Recognition of a Pseudomonas RNA-directed DNA polymerase by a nanobody

The target was an RNA-directed DNA polymerase from Pseudomonas, possibly a single domain of the enzyme.

Target sequence: MSLGRLRDRLRGLLRRARGCKMANVIERINPVLRGWAGYFKLSQSKRPLEELDGWVRHKLRCVVWRQWKQPATRVRNLMRLGLSEARASKSASNGRGPWWNSGAAHMNQALPKKLWDRLGLVSILDAINRLSRIT

Starting nanobody: QVQLQESGGGLVQPGGSLRLSCAASGFSVDDGYFSWVRQAPGEGREWVSSILPALGFTWYADSVKGRFTIARDNVKNTLYLLMDSLKSDDTAVYYCAKAKSMVGPDEYAYWGQGTQVTVSS

Backbone model:
Amino acid sequence: MSLGRLRDRLRGLLRRARGCKMANVIERINPVLRGWAGYFKLSQSKRPLEELDGWVRHKLRCVVWRQWKQPATRVRNLMRLGLSEARASKSASNGRGPWWNSGAAHMNQALPKKLWDRLGLVSILDAINRLSRIT
Amino acid sequence: QVQLQESGGGLVQPGGSLRLSCAASGFSVDDGYFSWVRQAPGEGREWVSSILPALGFTWYADSVKGRFTIARDNVKNTLYLLMDSLKSDDTAVYYCAKAKSMVGPDEYAYWGQGTQVTVSS
């Protein structure tokens, strides 16, 4: 089993998640992430797992960005997530695509790791650490 | 000024239901990140449920999932916690709380006074 296969499975789940509430998206991907945490618990390197966890969050921000569709909606929601009007307006109409915006500072500020943790998104690395403590 | 006021607590038998209210003033319940947090006697605070209207998120602690529902009413500017199938373990003071910013620290900046929920036969 490889990280490439995990990414491909998650891409499929996330493609079908367009139009879904983010809570439902997280519920659909968490079992996959938990299952793979068990598989990777013997991994000697943490960096690929950290990169995968970051990639998952980046993909989820991309789903959110696409769901907002219009610049006015993006400004409104970025402001509701704590950005200034100036930052939100500049970010919402910058001509860049969803992947670029979802990796950019404004979306990382709006949708930080702590938010995803609070929403119950599984971190593969954190789940592995929990399994180690049980044993 | 941001203010939160809880109500609707009380004494209920196991298996019963309650609806908690959190009246908000100084801001719209559509703006921000809100949670219900509970504290049993002699215990630390325990997160129960949260709502983030900007993303359409509602989510719940595993201990209450399927039994509790967080909601809001924009007209009344009020948050709710609908509590079903109550157990003795749910006995606590329930607080509503608002985060100052989604990007800031984990701590909530604004808290209500709390409302007591007691589940006993």

The site was largely helical, with nonpolar target residues such as Met22, Leu81, Leu115 and Leu119 lying among the basic Lys21, Arg80, Lys114 and Arg118. All structures and binding effects here were model predictions, and experiments might show otherwise. Each mutant was made from, and compared with, the best nanobody so far, called the reference.

(1) Variant p.Asp30Trp/p.Met102Trp was predicted to behave as a compromised binder. In the reference, Asp30 of binding loop CDR1 grazed target Arg80, and Met102 of CDR3 rested against target Leu81. The mutant could not be placed reliably, so crowding by the two indole rings was only a possible cause.

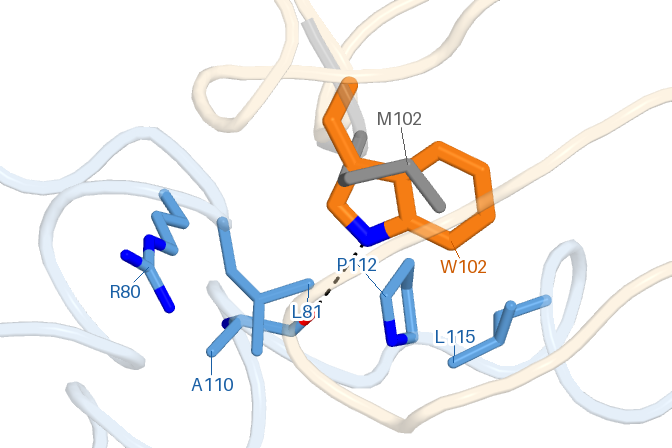
Replacement p.Met102Trp near target Leu81, Pro112 and Leu115, with the old side chain gray, the new one orange and target residues blue. In every panel, a dashed line is a polar contact in that particular model; the text follows the consensus of the predictions, so the two can differ.

(2) Replacements p.Ala54Tyr, p.Leu55Ile and p.Met102Phe rendered the nanobody less potent in predicted binding. All three original residues had met target Leu81, with Leu55 of CDR2 also reaching target Trp68 and Leu111. No dependable structure emerged, but two added rings and altered branching may have fitted this shared surface poorly.

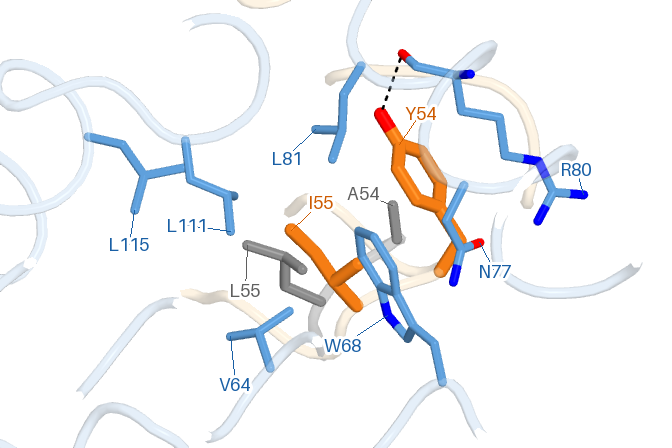
Replacements p.Leu55Ile and p.Ala54Tyr beside target Trp68, Arg80, Leu81 and Leu111.

(3) The binder bearing p.Val103Ala and p.Ala109Asp underperformed the reference in the calculations. Of these CDR3 residues, Val103 had only brushed target Pro112, and Ala109 had no lasting partner. The mutant's placement was uncertain, and the contacts did not explain the decline.

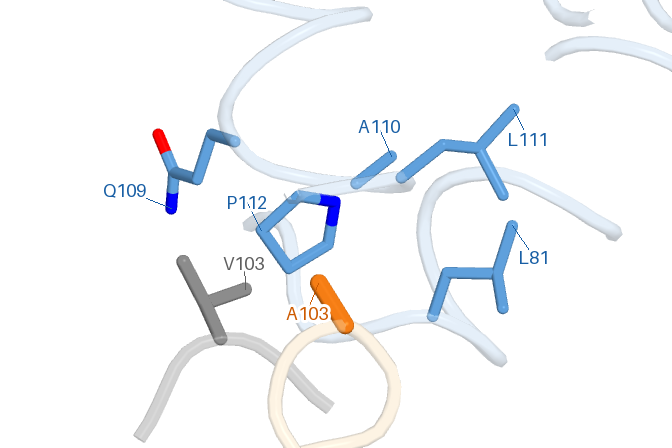
Replacement p.Val103Ala, overlaid on the reference pose, near target Gln109, Ala110 and Pro112.

(4) The set p.Asp30Glu/p.Ala54Gln stood below the reference in computed binding. Binder Asp30 had skimmed target Arg80, while Ala54 in CDR2 sat against target Arg80 and Leu81. Glutamate kept the charge, and glutamine put a longer, polar group in place of a methyl; without a trustworthy pose, their effects could not be separated.

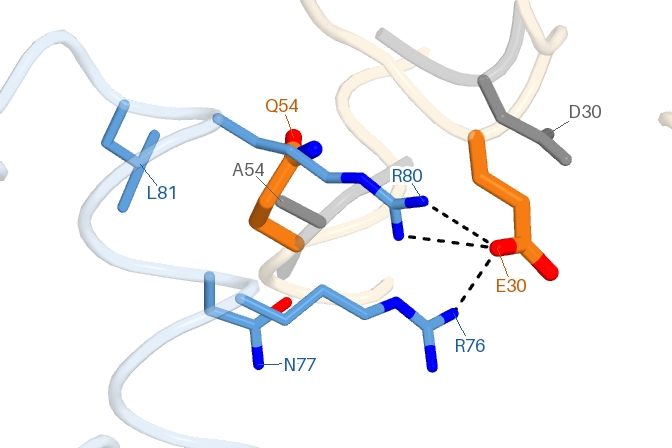
Replacements p.Ala54Gln and p.Asp30Glu with target Arg76, Asn77, Arg80 and Leu81.

(5) Per the model, binding after p.Met102Ile and p.Val103Ala stayed about level. Binder Ile102 preserved the nonpolar contact with target Leu81, and Ala103 lightly met target Pro112, Lys114 and Arg118. Binder Phe57 gained target Ala23 as Leu55 lost target Trp68, suggesting an even exchange. The starting nanobody remained the reference.

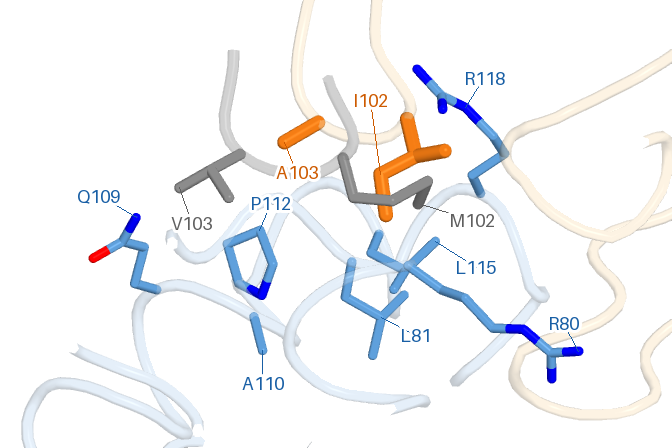
Replacements p.Met102Ile and p.Val103Ala near target Leu81, Pro112 and Arg118.

(6) Variant p.Asp30Gln/p.Gly56Gln/p.Phe57Lys behaved as a poorer binder in the prediction. In CDR2, Gly56 had made no persistent contact, but Phe57 had lain against target Met22 and Leu119. A charged lysine plausibly suited that hydrophobic patch badly, though the binder also lost an acid near target Arg80 and the complex was unresolved.

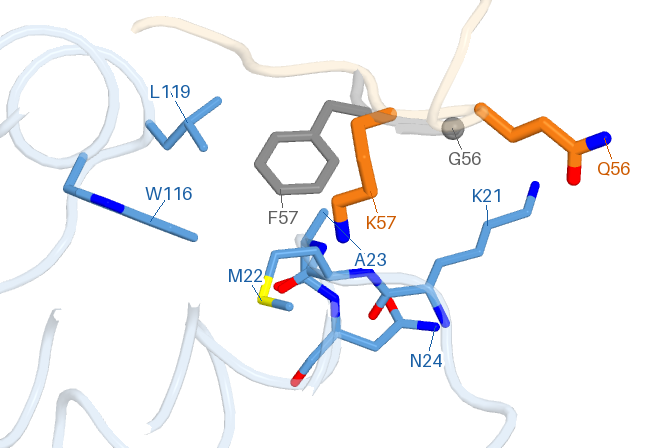
Replacements p.Phe57Lys and p.Gly56Gln, overlaid on the reference pose, near target Lys21, Met22 and Leu119.

(7) Replacements p.Asp30Arg, p.Ser101Thr and p.Val103Tyr lowered the expected binding potency. Binder Ser101 had lacked a regular partner, while Asp30 and Val103 lay at the fringes of target Arg80 and Pro112, respectively. Repulsion between arginines was conceivable, but no reliable geometry supported it.

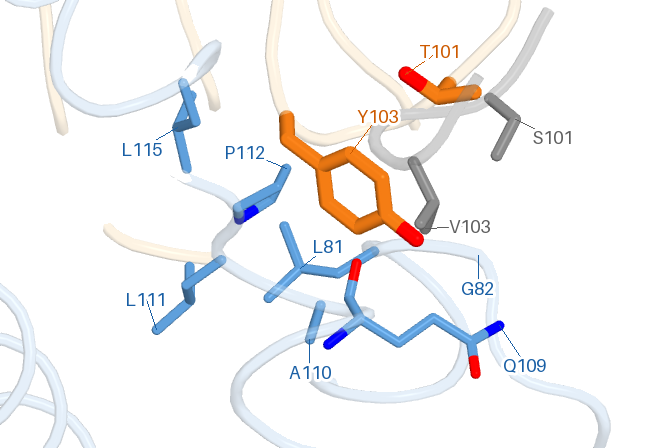
Replacements p.Val103Tyr and p.Ser101Thr, overlaid on the reference pose, near target Leu81, Ala110 and Pro112.

(8) The binder bearing p.Gly56Asp and p.Val103Ala was predicted to outperform the reference by a wide margin. Its Asp56 brought a negative charge just within reach of target Lys21, and the smaller Ala103 settled against target Pro112. In CDR1, Asp30 leaned on target Arg80, Gly32 formed a hydrogen bond between its backbone and that arginine's, and Tyr33 met target Leu115. Binder Leu52 lost target Leu81, and Leu55 lost target Trp68. Ala103 had brought no gain in mutants 3 and 5, which pointed toward Asp56 without isolating it. Both replacements were carried forward.

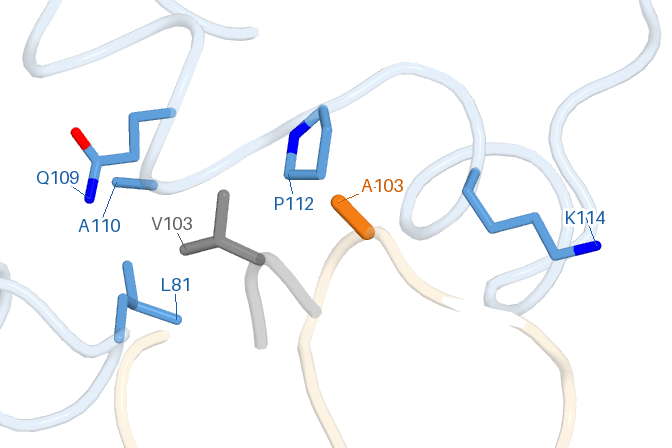
Replacement p.Val103Ala beside target Ala110, Pro112 and Lys114.

(9) The set p.Tyr33Phe/p.Phe57Trp fell short of this new reference in modelled binding. Binder Phe33 still lay against target Leu115 and Arg118 but, lacking the hydroxyl, lost the hydrogen bond to the latter. Binder Trp57 kept target Met22 and Leu119 while trading Ala23 and Ile26 for Val64 and Trp116. The larger ring may have reseated the nanobody, whose backbone bond to target Arg80 now came from Pro53 instead of Gly32.

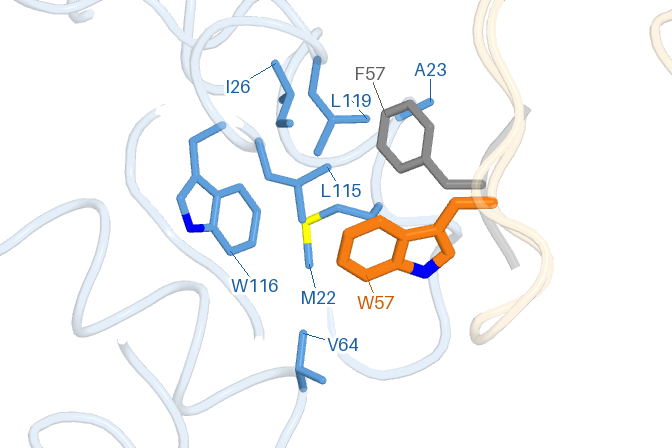
Replacement p.Phe57Trp among target Met22, Val64, Trp116 and Leu119.

(10) Per the model, binding after p.Tyr33Val and p.Leu52Val moved downward. Binder Tyr33 had engaged target Leu115 and Arg118, and Leu52 of CDR2 had covered target Leu115 and Leu119; the shorter valines scarcely reached them. Binder Trp59 gained contact with target Arg118, but Met102 and Gly104 lost their backbone hydrogen bonds to it. In this mutant, the losses apparently outweighed the gain.

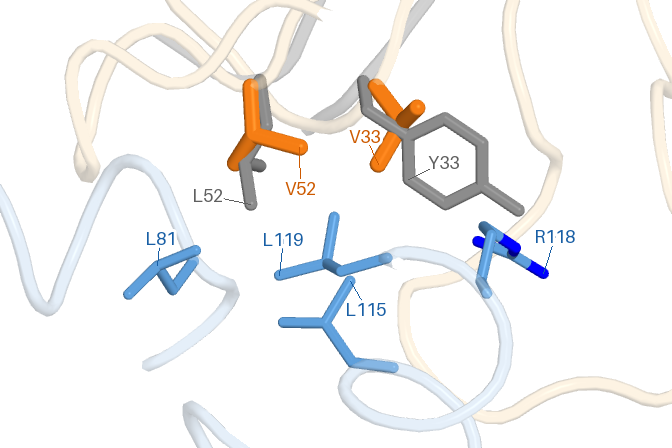
Replacements p.Leu52Val and p.Tyr33Val facing target Leu81, Leu115, Arg118 and Leu119.

(11) Variant p.Ala54Trp/p.Phe57Tyr was computed to be a severely compromised binder. Its Tyr57 kept the ring's contacts and added a hydrogen bond to the backbone of target Leu119. Its Trp54 met target Leu81 and Leu111 but gave up the alanine's contacts with target Asn77 and Arg80 and its backbone bond to target Trp68. The nanobody shifted, perhaps to accommodate the indole. Its Asp30 and Gly32 released target Arg80, and new salt bridges from Asp31 to target Arg76 and Arg80 evidently did not compensate.

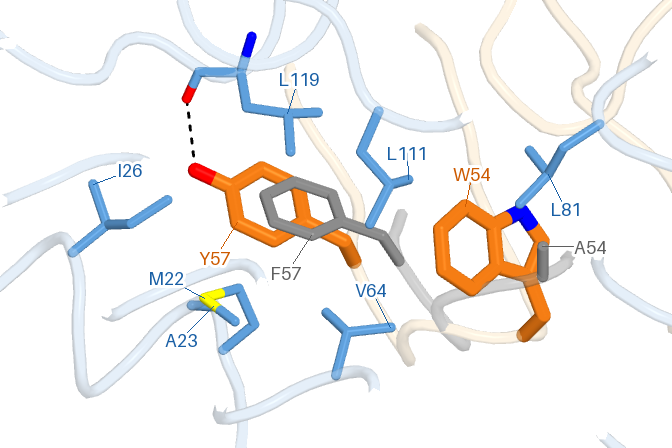
Replacements p.Phe57Tyr and p.Ala54Trp with target Met22, Leu81, Leu111 and Leu119.

(12) Replacements p.Leu52Trp and p.Trp59Leu rendered the nanobody far less potent in predicted binding. Both CDR2 residues had touched target Leu119, and Trp59 had hydrogen-bonded to the backbone of target Arg118. A leucine side chain cannot donate such a bond, and tryptophan may have overfilled position 52, although no credible complex was obtained.

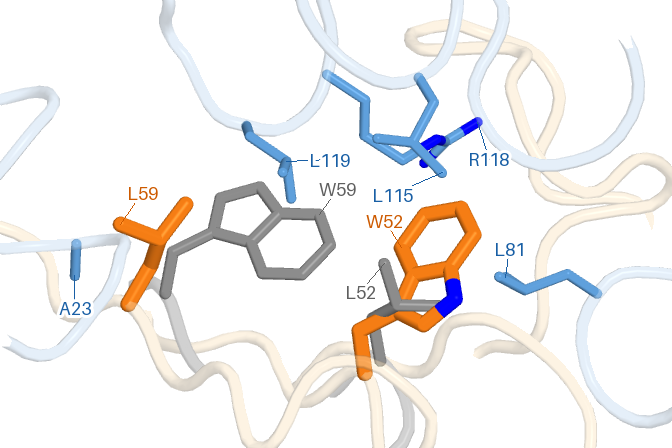
Replacements p.Leu52Trp and p.Trp59Leu near target Leu115, Arg118 and Leu119.

(13) The binder bearing p.Tyr33Glu, p.Leu55Tyr and p.Phe57Met greatly underperformed the reference in the model. It lacked the rings that had met target Leu115 and Arg118 and the patch around target Met22, and it enlarged a leucine that had fitted against target Val64 and Leu111. With its orientation undetermined, loss of hydrophobic fit remained an inference.

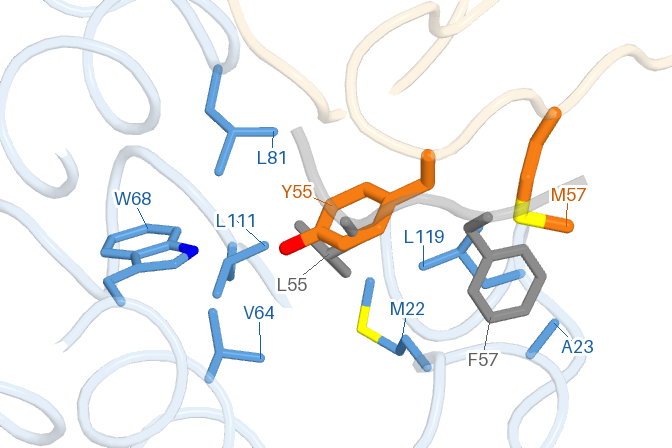
Replacements p.Leu55Tyr and p.Phe57Met near target Met22, Val64, Leu111 and Leu119.

(14) The set p.Gly32Ser/p.Phe57Leu stood far below the reference in predicted affinity. Binder Gly32 had bonded to the backbone of target Arg80, and Phe57 had spanned target Met22, Ala23, Ile26 and Leu119. Serine may have restricted the CDR1 backbone and leucine covered less surface, but no firm structure was available to distinguish these causes.

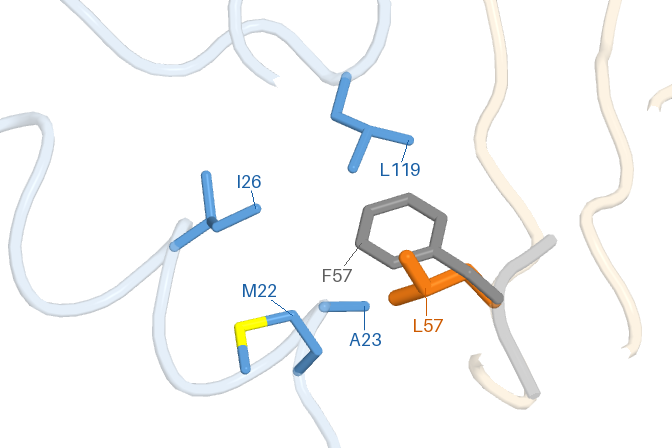
Replacement p.Phe57Leu among target Met22, Ala23, Ile26 and Leu119.

(15) Per the model, binding after p.Tyr33Val, p.Leu52Val and p.Gly104Tyr moved upward. Binder Val33 made no sustained contact, and Val52 only glancing ones. In CDR3, Tyr104 merely brushed target Lys114, Ala103 left target Pro112, and the backbone bonds from positions 102 and 104 to target Arg118 disappeared. Binder Pro105, however, came to rest on target Lys114, and Trp59 on target Arg118. Only p.Gly104Tyr distinguished this mutant from mutant 10, so it accounted for the reversal, perhaps by reshaping the loop. All three replacements entered the reference.

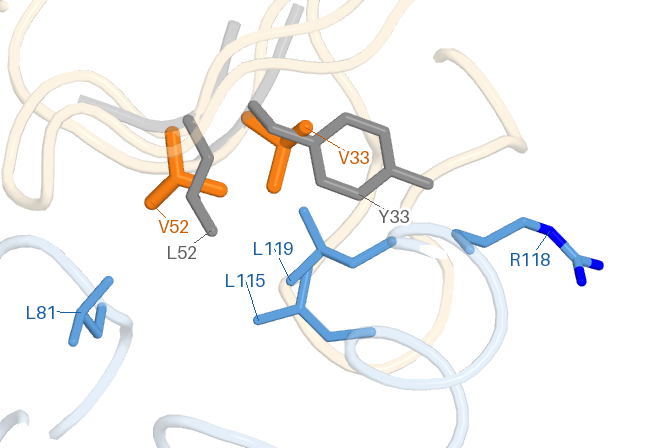
Replacements p.Leu52Val and p.Tyr33Val with target Leu81, Leu115, Arg118 and Leu119.

(16) Variant p.Asp31Thr/p.Phe34Met was predicted to behave as an improved binder. In CDR1, Thr31 lay against target Arg80, which the aspartate had hardly reached, while position 34 stayed out of regular contact. Binder Asp30 lost its close packing with that arginine, but its backbone and that of Pro53 gained hydrogen bonds to it. Better seating of the loop may have offset the like charge of binder framework Arg72, now nearby. Neither replacement was tested alone, and both were kept.

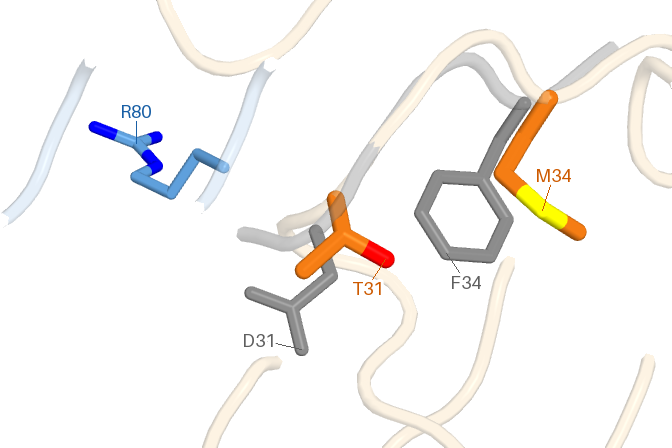
Replacements p.Asp31Thr and p.Phe34Met shown with target Arg80.

Mutant 16 was the best design overall, with predicted binding far above that of the start. It carried p.Asp31Thr, p.Tyr33Val, p.Phe34Met, p.Leu52Val, p.Gly56Asp, p.Val103Ala and p.Gly104Tyr.

Final nanobody: QVQLQESGGGLVQPGGSLRLSCAASGFSVDTGVMSWVRQAPGEGREWVSSIVPALDFTWYADSVKGRFTIARDNVKNTLYLLMDSLKSDDTAVYYCAKAKSMAYPDEYAYWGQGTQVTVSS

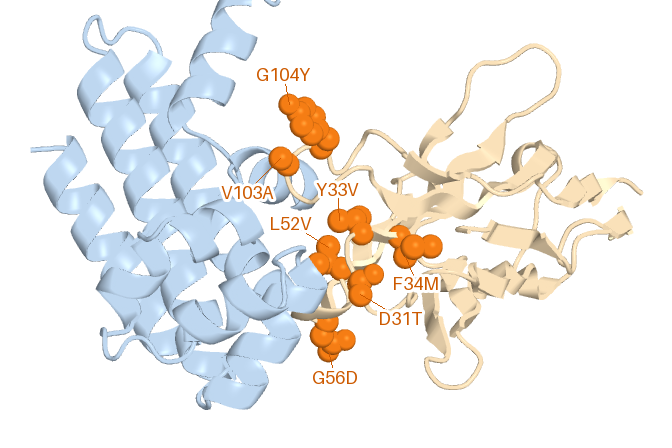
The whole final complex, with the target pale blue, the binder pale orange and side chains differing from the start as orange spheres.

The predictions favored a hydrophobic core built on the binder's CDR2: a small Ala54 against target Arg80 and Leu81, an aliphatic Leu55 against target Val64 and Leu111, an aromatic Phe57 across target Met22, Ala23, Ile26 and Leu119, and Trp59 bonded to the backbone of target Arg118. Around this core they favored acids at binder positions 30 and 56, which in the final complex formed salt bridges with target Arg80 and Lys21, respectively, while binder Thr31, Gly32 and Pro53 also held Arg80. In CDR3 they favored a nonpolar residue at 102, alanine at 103, tyrosine at 104, and Pro105 against target Lys114, Leu115 and Arg118.

The predictions disfavored mutants with larger residues at binder position 54, replacements of Gly32, Leu55, Phe57 or Trp59, or valines at 33 and 52 without Tyr104. Because every mutant combined replacements, these cautions applied more firmly to the combinations than to any single residue.